Designing a minibinder against a bacterial helicase

The target is a bacterial helicase, possibly a single domain of it: MPKLNTFDVVIRTGARGPGAAPKWSINGFVVDFEQSKGGTGPGETFEGTANPGSFPHTLLIRGPESGAWDIEEARITYFTQGDQPYAVRLGAVTLDADADLNIWYERPQKVFDV

The starting minibinder: SLKERLLLMRIRKKAKENPKYEDQLQDYENMYNRTMAIKSKKERAKHLKELRKILESYVAEIEQ

This is the structural model for those sequences.
């Protein structure tokens, strides 16, 4: 499992959005983005940078405390220790108080041979 | 708990033999200390449950 030093997000909001900057969490600990630009209102683009400096077992963009957040597209760029940066693109998803976005895609591949 | 202490002892022994686990063990210990500083018993229990899953994942990786 790689150590995640930093990640960047670029998130486009569709029809519904909370307006406030979102939070993220690592291994259950909820954190604000250290640097951010833009917003999460309808039609807006949010850009954020986070510096976990930790080994993620869970890594989430947290849903808003109330209302809906229609994400049309999210691009996450990962800066892991010992590797070149890489990015993923996530398609449309709606978050809310009970729905978070999983953004950890460097988990070790498991062998499911049962 | 006793089970968690035994798992930690196994991981610490392996970390002495293989430095790639040393940083992971330190990260776990930091999260544990942060969790134990949480005043809310309910919130602390939620984090401890997550930490147990993390610890079990490390043991599985080490002993595969």
């Amino acid at each position: 499992m790689p150590k995640l030093n930093t990640f960047d997000v670029v998130i486009r909001t569709g029809a519904r959005g909370p307006g406030a900057a979102p939070k993220w969490s690592i291994n259950g600990f909820v954190v604000d983005f250290e640097q951010s630009k833009g917003g999460t209102g309808p039609g807006e683009t949010f850009e954020g940078t986070a510096n976990p400096g930790s080994f993620p077992h869970t890594l989430l963009i947290r849903g808003p405390e109330s209302g809906a957040w229609d994400i049309e597209e999210a691009r996450i760029t990962y800066f892991t220790q010992g590797d070149q940066p890489y990015a993923v693109r996530l398609g449309a998803v709606t978050l809310d108080a009970d729905a978070d976005l999983n953004i950890w895609y460097e988990r070790p591949q498991k062998v499911f041979d049962v | 708990s006793l089970k968690e202490r035994l798992l930690l002892m196994r991981i610490r022994k392996k970390a002495k033999e293989n430095p790639k686990y040393e940083d992971q063990l330190q990260d776990y210990e930091n999260m544990y200390n942060r969790t134990m500083a949480i005043k809310s018993k309910k919130e602390r229990a939620k984090h401890l449950k997550e930490l147990r899953k993390i610890l079990e994942s490390y043991v599985a990786e080490i002993e595969q």

All structures and outcomes here come from computational prediction, and none has been confirmed by experiment.

Trial 1. S57E, in the binder's third helix, leaves predicted binding about the same. Ser57 only grazes the target's His57, whereas the longer glutamate lies against that histidine and hydrogen bonds to it. A carboxylate is a natural partner for a histidine, but the gain may be offset by the cost of immobilizing a flexible side chain and stripping water from it. The starting design remains the current lead.

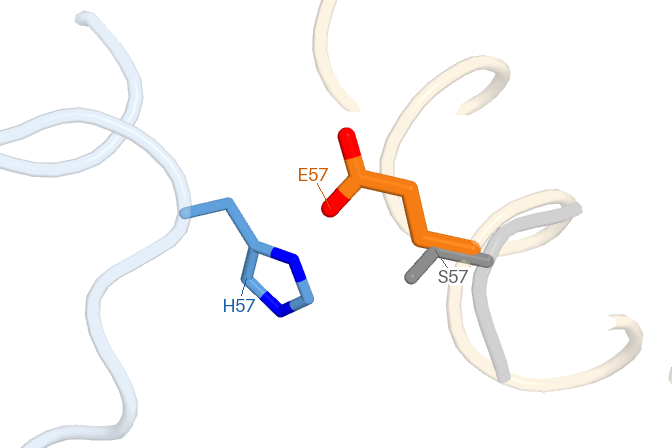
S57E beside the target's His57, with the old side chain in gray, the new one in orange and target residues in blue. In every panel, a dashed line is a polar contact in that particular model; a bond that most other predictions lack is treated as absent in the text.

Trial 2. With D27V, in the second helix, predicted binding is much weaker. The binder's Asp27 hydrogen bonds to the target's Ser54 and to the backbone of Phe55, and rests against both of these loop residues. Valine's side chain cannot form hydrogen bonds, and the variant has no reliably modelled binding position. The likely lesson is that this loop needs a polar partner, so the aspartate stays.

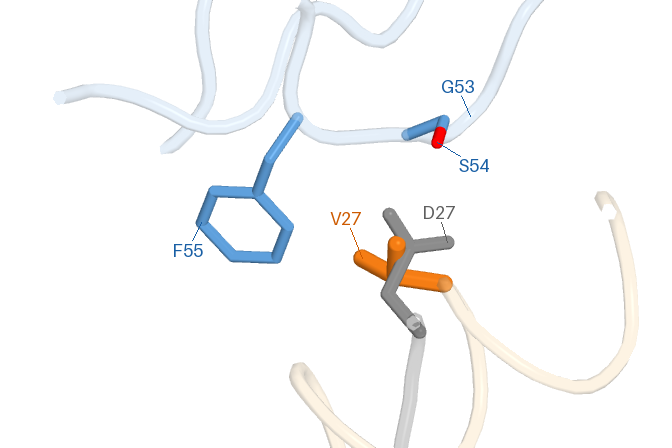
D27V with the target's Gly53, Ser54 and Phe55.

Trial 3. Q24D, one turn earlier in the same helix, causes a large decrease in predicted affinity. The binder's Gln24 lies against the target's Phe55, and with aspartate there the complex cannot be modelled with confidence. Aspartate is shorter and negatively charged, so it probably offers the aromatic ring less surface while being costly to shield from water. The edit is dropped.

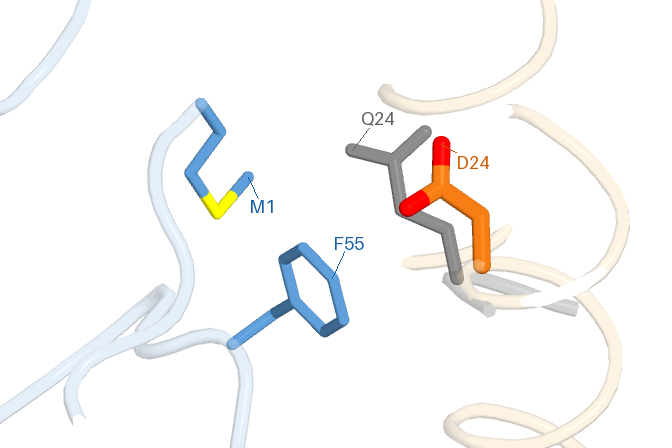
Q24D near the target's Met1 and Phe55, with the variant overlaid on the earlier design's pose.

Trial 4. D23Y makes a far poorer predicted binder. Asp23, in the second helix, also leans on the target's Phe55, which might make an aromatic replacement look attractive. Yet the tyrosine variant finds no dependable placement on the target. The ring may be too bulky, or the negative charge may be useful near the target's Lys3. The current lead is unchanged.

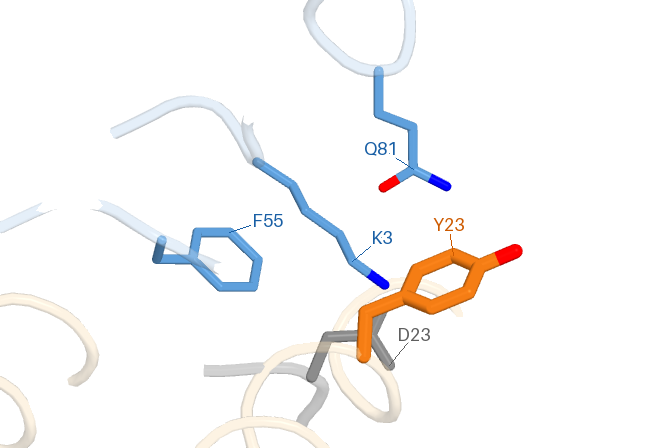
D23Y with the target's Lys3, Phe55 and Gln81.

Trial 5. E22A+Q24M+K53D+S57E makes the modelled interaction stronger. In the second helix, binder position 22 has no lasting contact before or after, while Met24 takes over from glutamine against the target's Phe55, where a flexible nonpolar chain should be comfortable. In the third helix, Asp53 brushes the target's His57, which the lysine did not steadily reach. Glu57 hydrogen bonds to that histidine and lies against both it and the target's Met1. Elsewhere, the binder's Lys20 gains a hydrogen bond to the Met1 backbone and contact with Phe55, and Asp23 meets the target's Lys3, while the binder's Tyr58 loses its contact with His57. S57E made no clear difference alone, and the benefit cannot be assigned to any single edit. All four are carried forward in the new current lead.

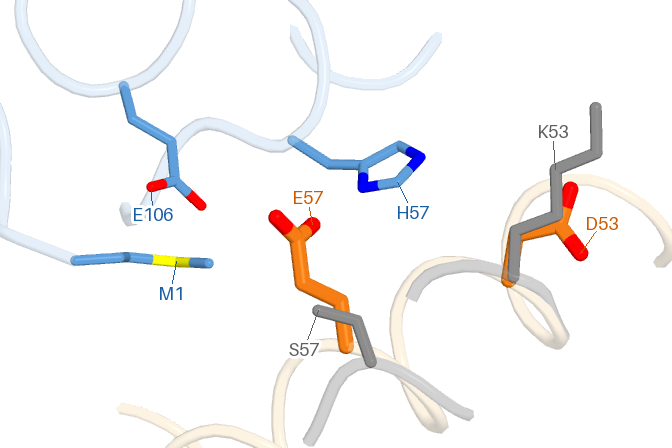
S57E and K53D with the target's Met1, His57 and Glu106.

Trial 6. Predicted affinity decreases with I54S. The binder's Ile54, in the third helix, nestles against the target's Asn27 and His57, and the small, polar serine hardly reaches either. One turn away, the binder's Glu50 also loses its contact with Asn27 and its hydrogen bond to the target's Thr58. This suggests that isoleucine both fills a space and steadies its neighbours, and it is retained.

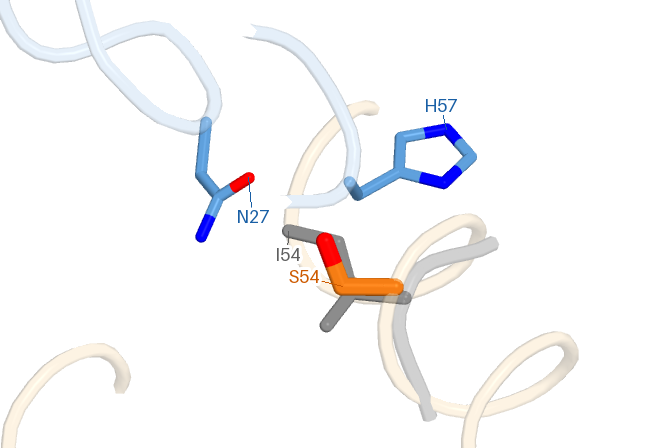
I54S with the target's Asn27 and His57.

Trial 7. After M24L+D27S+D53N+E57K, the modelled interaction is much weaker, and no trustworthy arrangement of the complex emerges. In the current lead, Met24 and Asp27 engage the target's Ser54 and Phe55 loop, while Asp53 and Glu57 face its His57. The edits remove three negative charges and add a positive one, disturbing both areas at once. Losing Asp27 is a plausible cause given trial 2, but its share cannot be separated from the rest. None of the edits is kept.

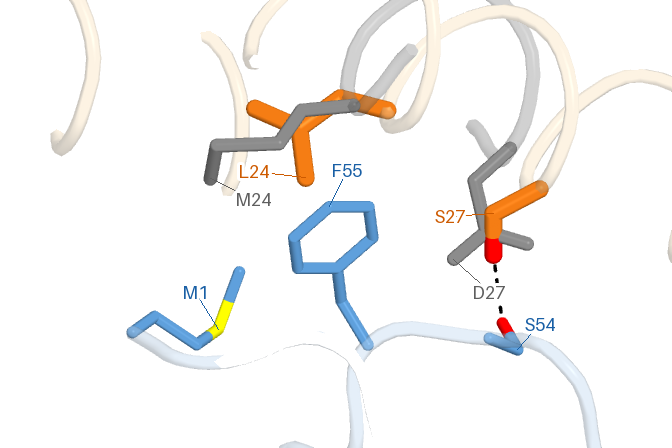
D27S and M24L with the target's Met1, Ser54 and Phe55.

Trial 8. D27R sharply decreases predicted affinity. A compact hydrogen bond acceptor beside the target's Ser54 and Phe55 becomes a long, positively charged donor, and the binder's position on the target becomes uncertain. Arginine is polar, but it cannot accept a bond from a backbone NH or a serine hydroxyl. Taken with the valine result, this points to a need for a short acceptor, and Asp27 stays.

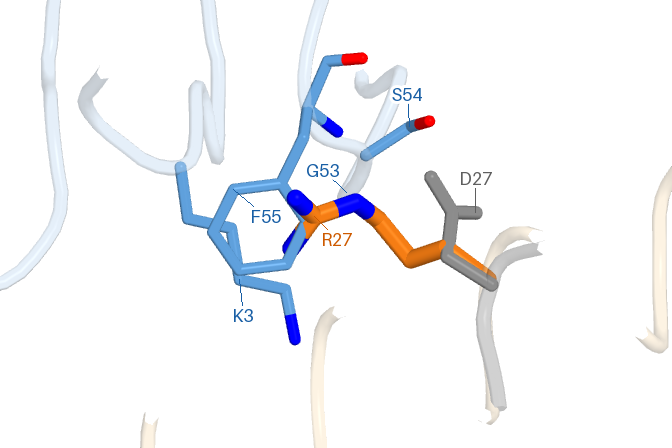
D27R near the target's Lys3, Gly53, Ser54 and Phe55, with the variant overlaid on the earlier design's pose.

Trial 9. The variant M24K+D27H+R34I+H47R is a much poorer predicted binder. Besides replacing Met24 and Asp27 next to the target's Phe55, it alters the binder's hold on Phe29, which sits in a target strand. Arg34 in the second helix and His47 in the third both lie against that ring, and His47 hydrogen bonds to the backbone of the target's Gly28. The variant yields no convincing complex, so its contacts cannot be read and no one edit can be blamed. The current lead stands.

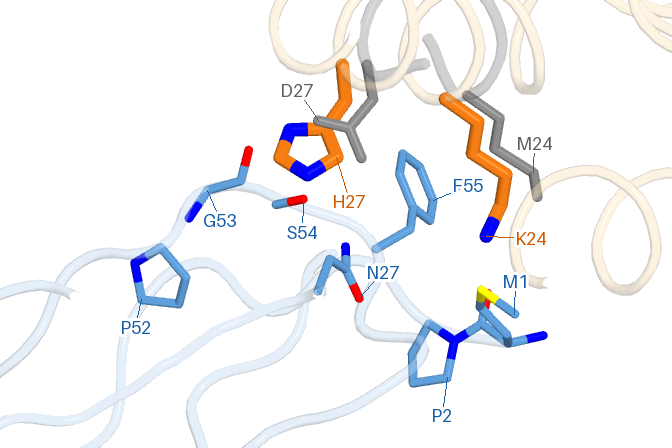
D27H and M24K near the target's Met1, Asn27, Ser54 and Phe55, with the variant overlaid on the earlier design's pose.

Trial 10. Predicted binding is also far weaker with M31L+R34V+I54M+E57A. In the current lead, the binder's Met31 bridges the target's Asn27 and Phe29, Arg34 covers Phe29, Ile54 meets Asn27 and His57, and Glu57 hydrogen bonds to His57. The replacements are all nonpolar, yet the variant has no well-defined binding position. Hydrophobic character alone seems unable to make up for altered shapes and lost polar groups, and the set is discarded.

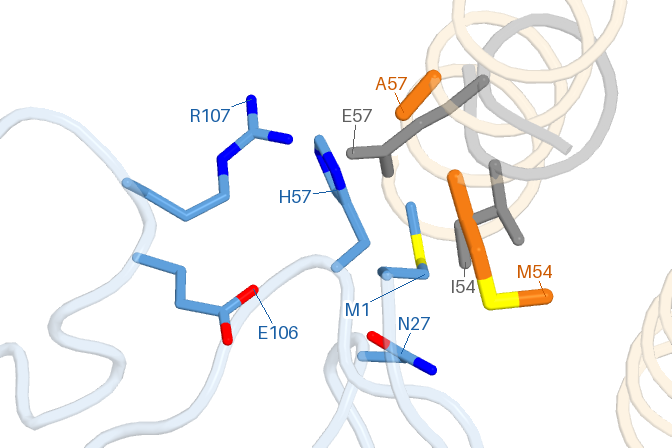
I54M and E57A with the target's Met1, Asn27, His57, Glu106 and Arg107.

Trial 11. R34K leaves predicted affinity essentially unchanged. Lysine lies against the target's Phe29 just as the binder's arginine does. Both have a long hydrocarbon stem and a positive tip, features that can suit an aromatic ring, so they appear interchangeable here. With nothing gained, the current lead keeps Arg34.

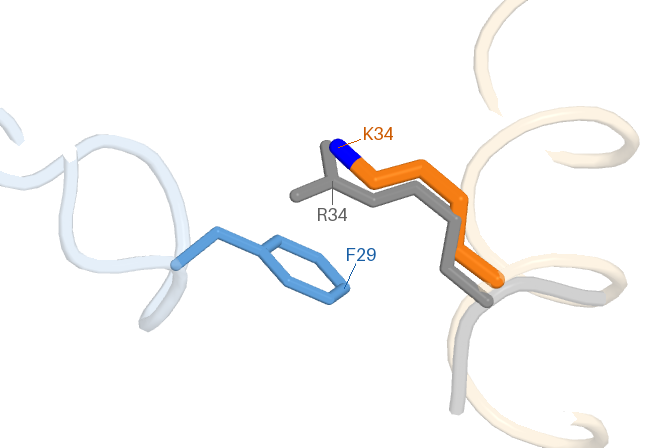
R34K beside the target's Phe29.

Trial 12. Y58I, in the third helix, gives a better predicted binder. In the current lead, Tyr58 rests on the target's Met1 and Phe55 and hydrogen bonds to the Phe55 backbone, whereas isoleucine makes only glancing contact with Met1. The contacts therefore do not explain the gain. Perhaps the smaller side chain lets the surrounding residues settle more easily. Ile58 becomes part of the current lead.

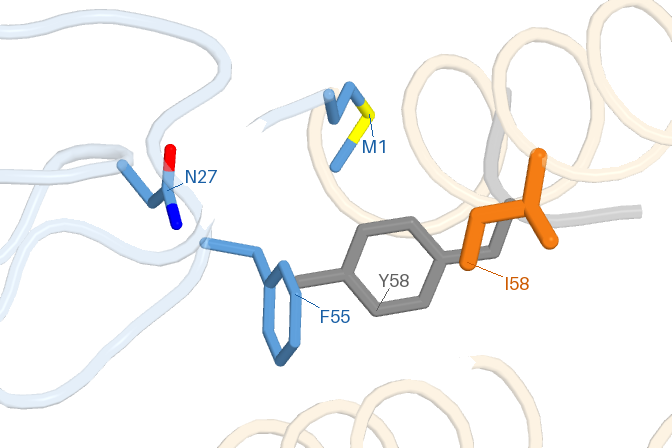
Y58I with the target's Met1, Asn27 and Phe55.

Trial 13. With E50L, the modelled interaction holds about steady. The binder's Glu50 lies against the target's Asn27 and hydrogen bonds to its Thr58, while leucine keeps the Asn27 contact and gives up the bond. That bond may be worth little, or leucine's nonpolar surface may compensate for it. Glu50 remains in place.

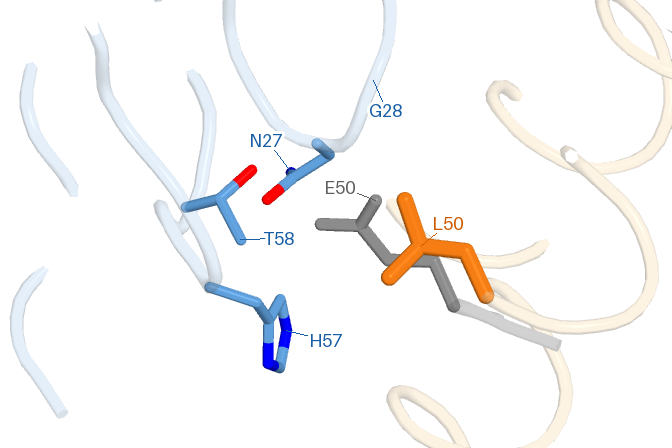
E50L with the target's Asn27, Gly28, His57 and Thr58.

Trial 14. Predicted affinity increases with K3Y, in the binder's first helix. Neither the lysine nor the tyrosine has any persistent contact with the target. The change at the interface is distant, where the binder's Asp53 now sits more fully against the target's His57. An indirect effect on the helical bundle or its overall charge is possible, but the contacts do not establish a mechanism. The edit is carried into the current lead.

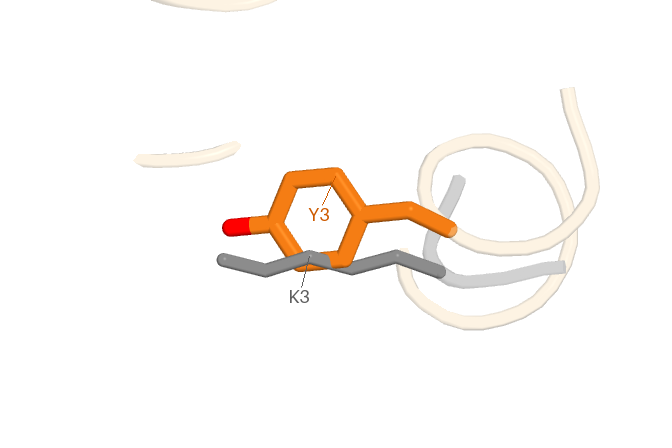
K3Y on the binder, with no target residue close enough to be drawn.

Trial 15. I54V makes predicted binding much weaker. Valine is only one carbon smaller than the binder's isoleucine and still meets the target's His57, but it no longer lies against Asn27. The binder's Ile58 gains contact with the target's Met1, which evidently does not compensate. Reaching both Asn27 and His57 seems to matter, although the contacts do not explain why this loss is larger than with serine, which was tried on an earlier lead. Ile54 stays.

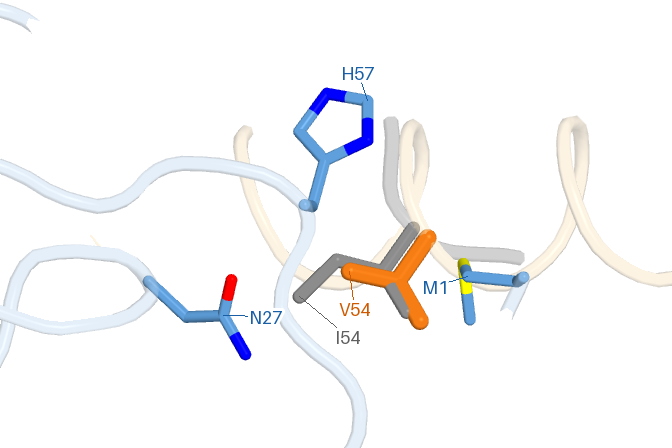
I54V with the target's Met1, Asn27 and His57.

Trial 16. D23L+R34E+I54V+E61I brings a steep fall in predicted affinity, and the complex is no longer modelled reliably. In the current lead, Asp23 forms a salt bridge with the target's Lys3, and Glu61, near the end of the third helix, hydrogen bonds to the backbone of its Met1. Nonpolar side chains can do neither. The variant also reverses the charge beside the target's Phe29 and includes I54V, which is very damaging alone, so the other edits cannot be judged individually. All are set aside.

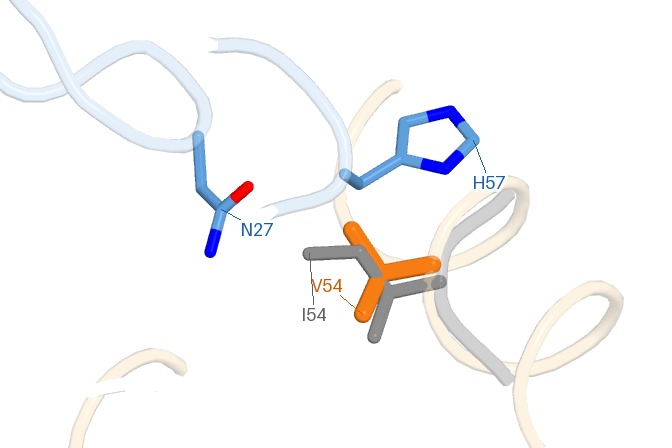
I54V near the target's Asn27 and His57, with the variant overlaid on the earlier design's pose.

Trial 17. The modelled interaction gets far weaker with R34K+T35V+E50A+D53E. In the second helix, Val35 sits more closely against the target's Phe29 than threonine did, but Lys34 now only skims the ring. In the third, Ala50 loses the hydrogen bond to the target's Thr58 and most of the contact with Asn27, and Glu53 keeps just a light touch on His57. R34K is harmless alone in trial 11, which suggests that the cost lies in the other edits or in several contacts loosening together. The current lead is retained.

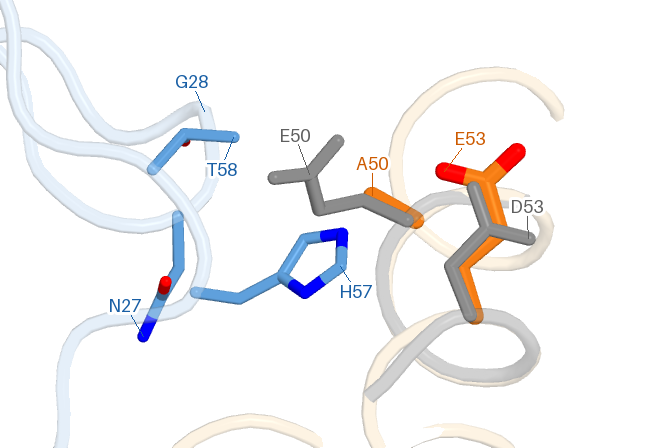
E50A and D53E with the target's Asn27, Gly28, His57 and Thr58.

Trial 18. I54L produces a much poorer predicted binder. Leucine has the same atoms as isoleucine but branches farther from the backbone, and it meets the target's Met1 and His57 in place of Asn27 and His57. The binder's Glu61 gains contact with Met1, while Glu57 no longer lies against His57. Serine, valine and leucine all give up close contact with Asn27, so isoleucine's particular shape is probably what this site requires. The edit is not kept.

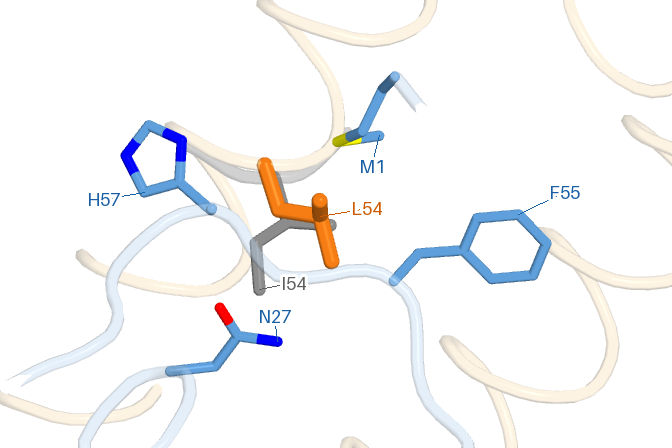
I54L with the target's Met1, Asn27, Phe55 and His57.

Trial 19. Predicted binding is weaker with R34L. Leucine still lies against the target's Phe29, so the contacts alone do not account for the decline. Since lysine can stand in for the binder's arginine and leucine falls short, length or positive charge probably contributes, perhaps through attraction between a cation and the aromatic ring. Arg34 is retained.

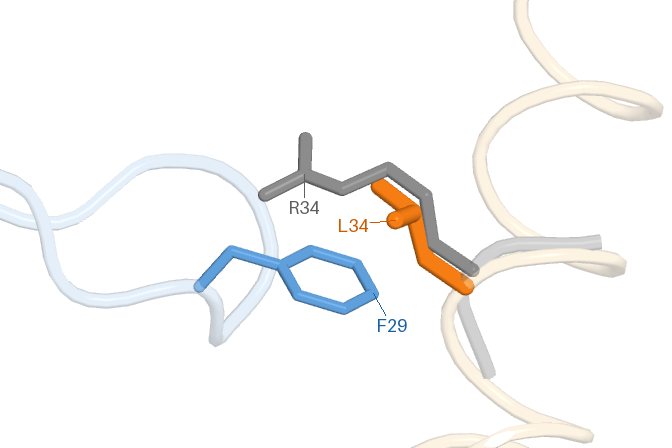
R34L beside the target's Phe29.

The best design overall is the lead from trial 14, which carries K3Y+E22A+Q24M+K53D+S57E+Y58I. Its predicted binding is much stronger than that of the starting design, and its interface is modelled with confidence.

Its sequence is: SLYERLLLMRIRKKAKENPKYADMLQDYENMYNRTMAIKSKKERAKHLKELRDILEEIVAEIEQ

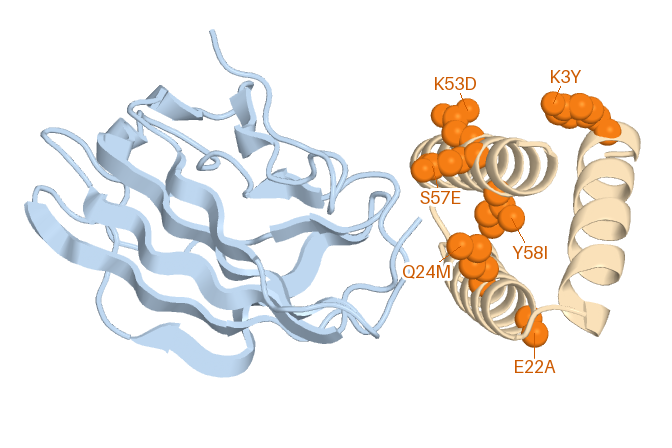
The whole final complex, with the target in pale blue, the binder in pale orange and side chains that differ from the start as orange spheres.

Against this target, the predictions favor a binder whose second and third helices cover the Phe55 loop, the area around Asn27 and Phe29, and His57. The clearest preferences are at binder positions 27 and 54. Position 27 favors aspartate, a short acceptor for the target's Ser54 and the Phe55 backbone. Position 54 favors isoleucine, shaped to meet both Asn27 and His57. Around Phe55, the favored design uses Lys20, Asp23 paired with the target's Lys3, and an uncharged methionine at position 24. Around Phe29, it uses Met31, His47 and a long, positively charged residue at position 34, either arginine or lysine.

The binder's acidic Asp53 and Glu57 face the target's His57, and Glu61 bonds to the Met1 backbone, though none of these is shown to help on its own. Position 50 accepts glutamate or leucine, both long enough to lie against Asn27. Isoleucine at binder position 58 and tyrosine at position 3 are also favored, for reasons the contacts leave open. The predictions argue against replacing Asp27 or Ile54, even with a close relative of isoleucine, and against tyrosine at position 23, aspartate at 24 or leucine at 34.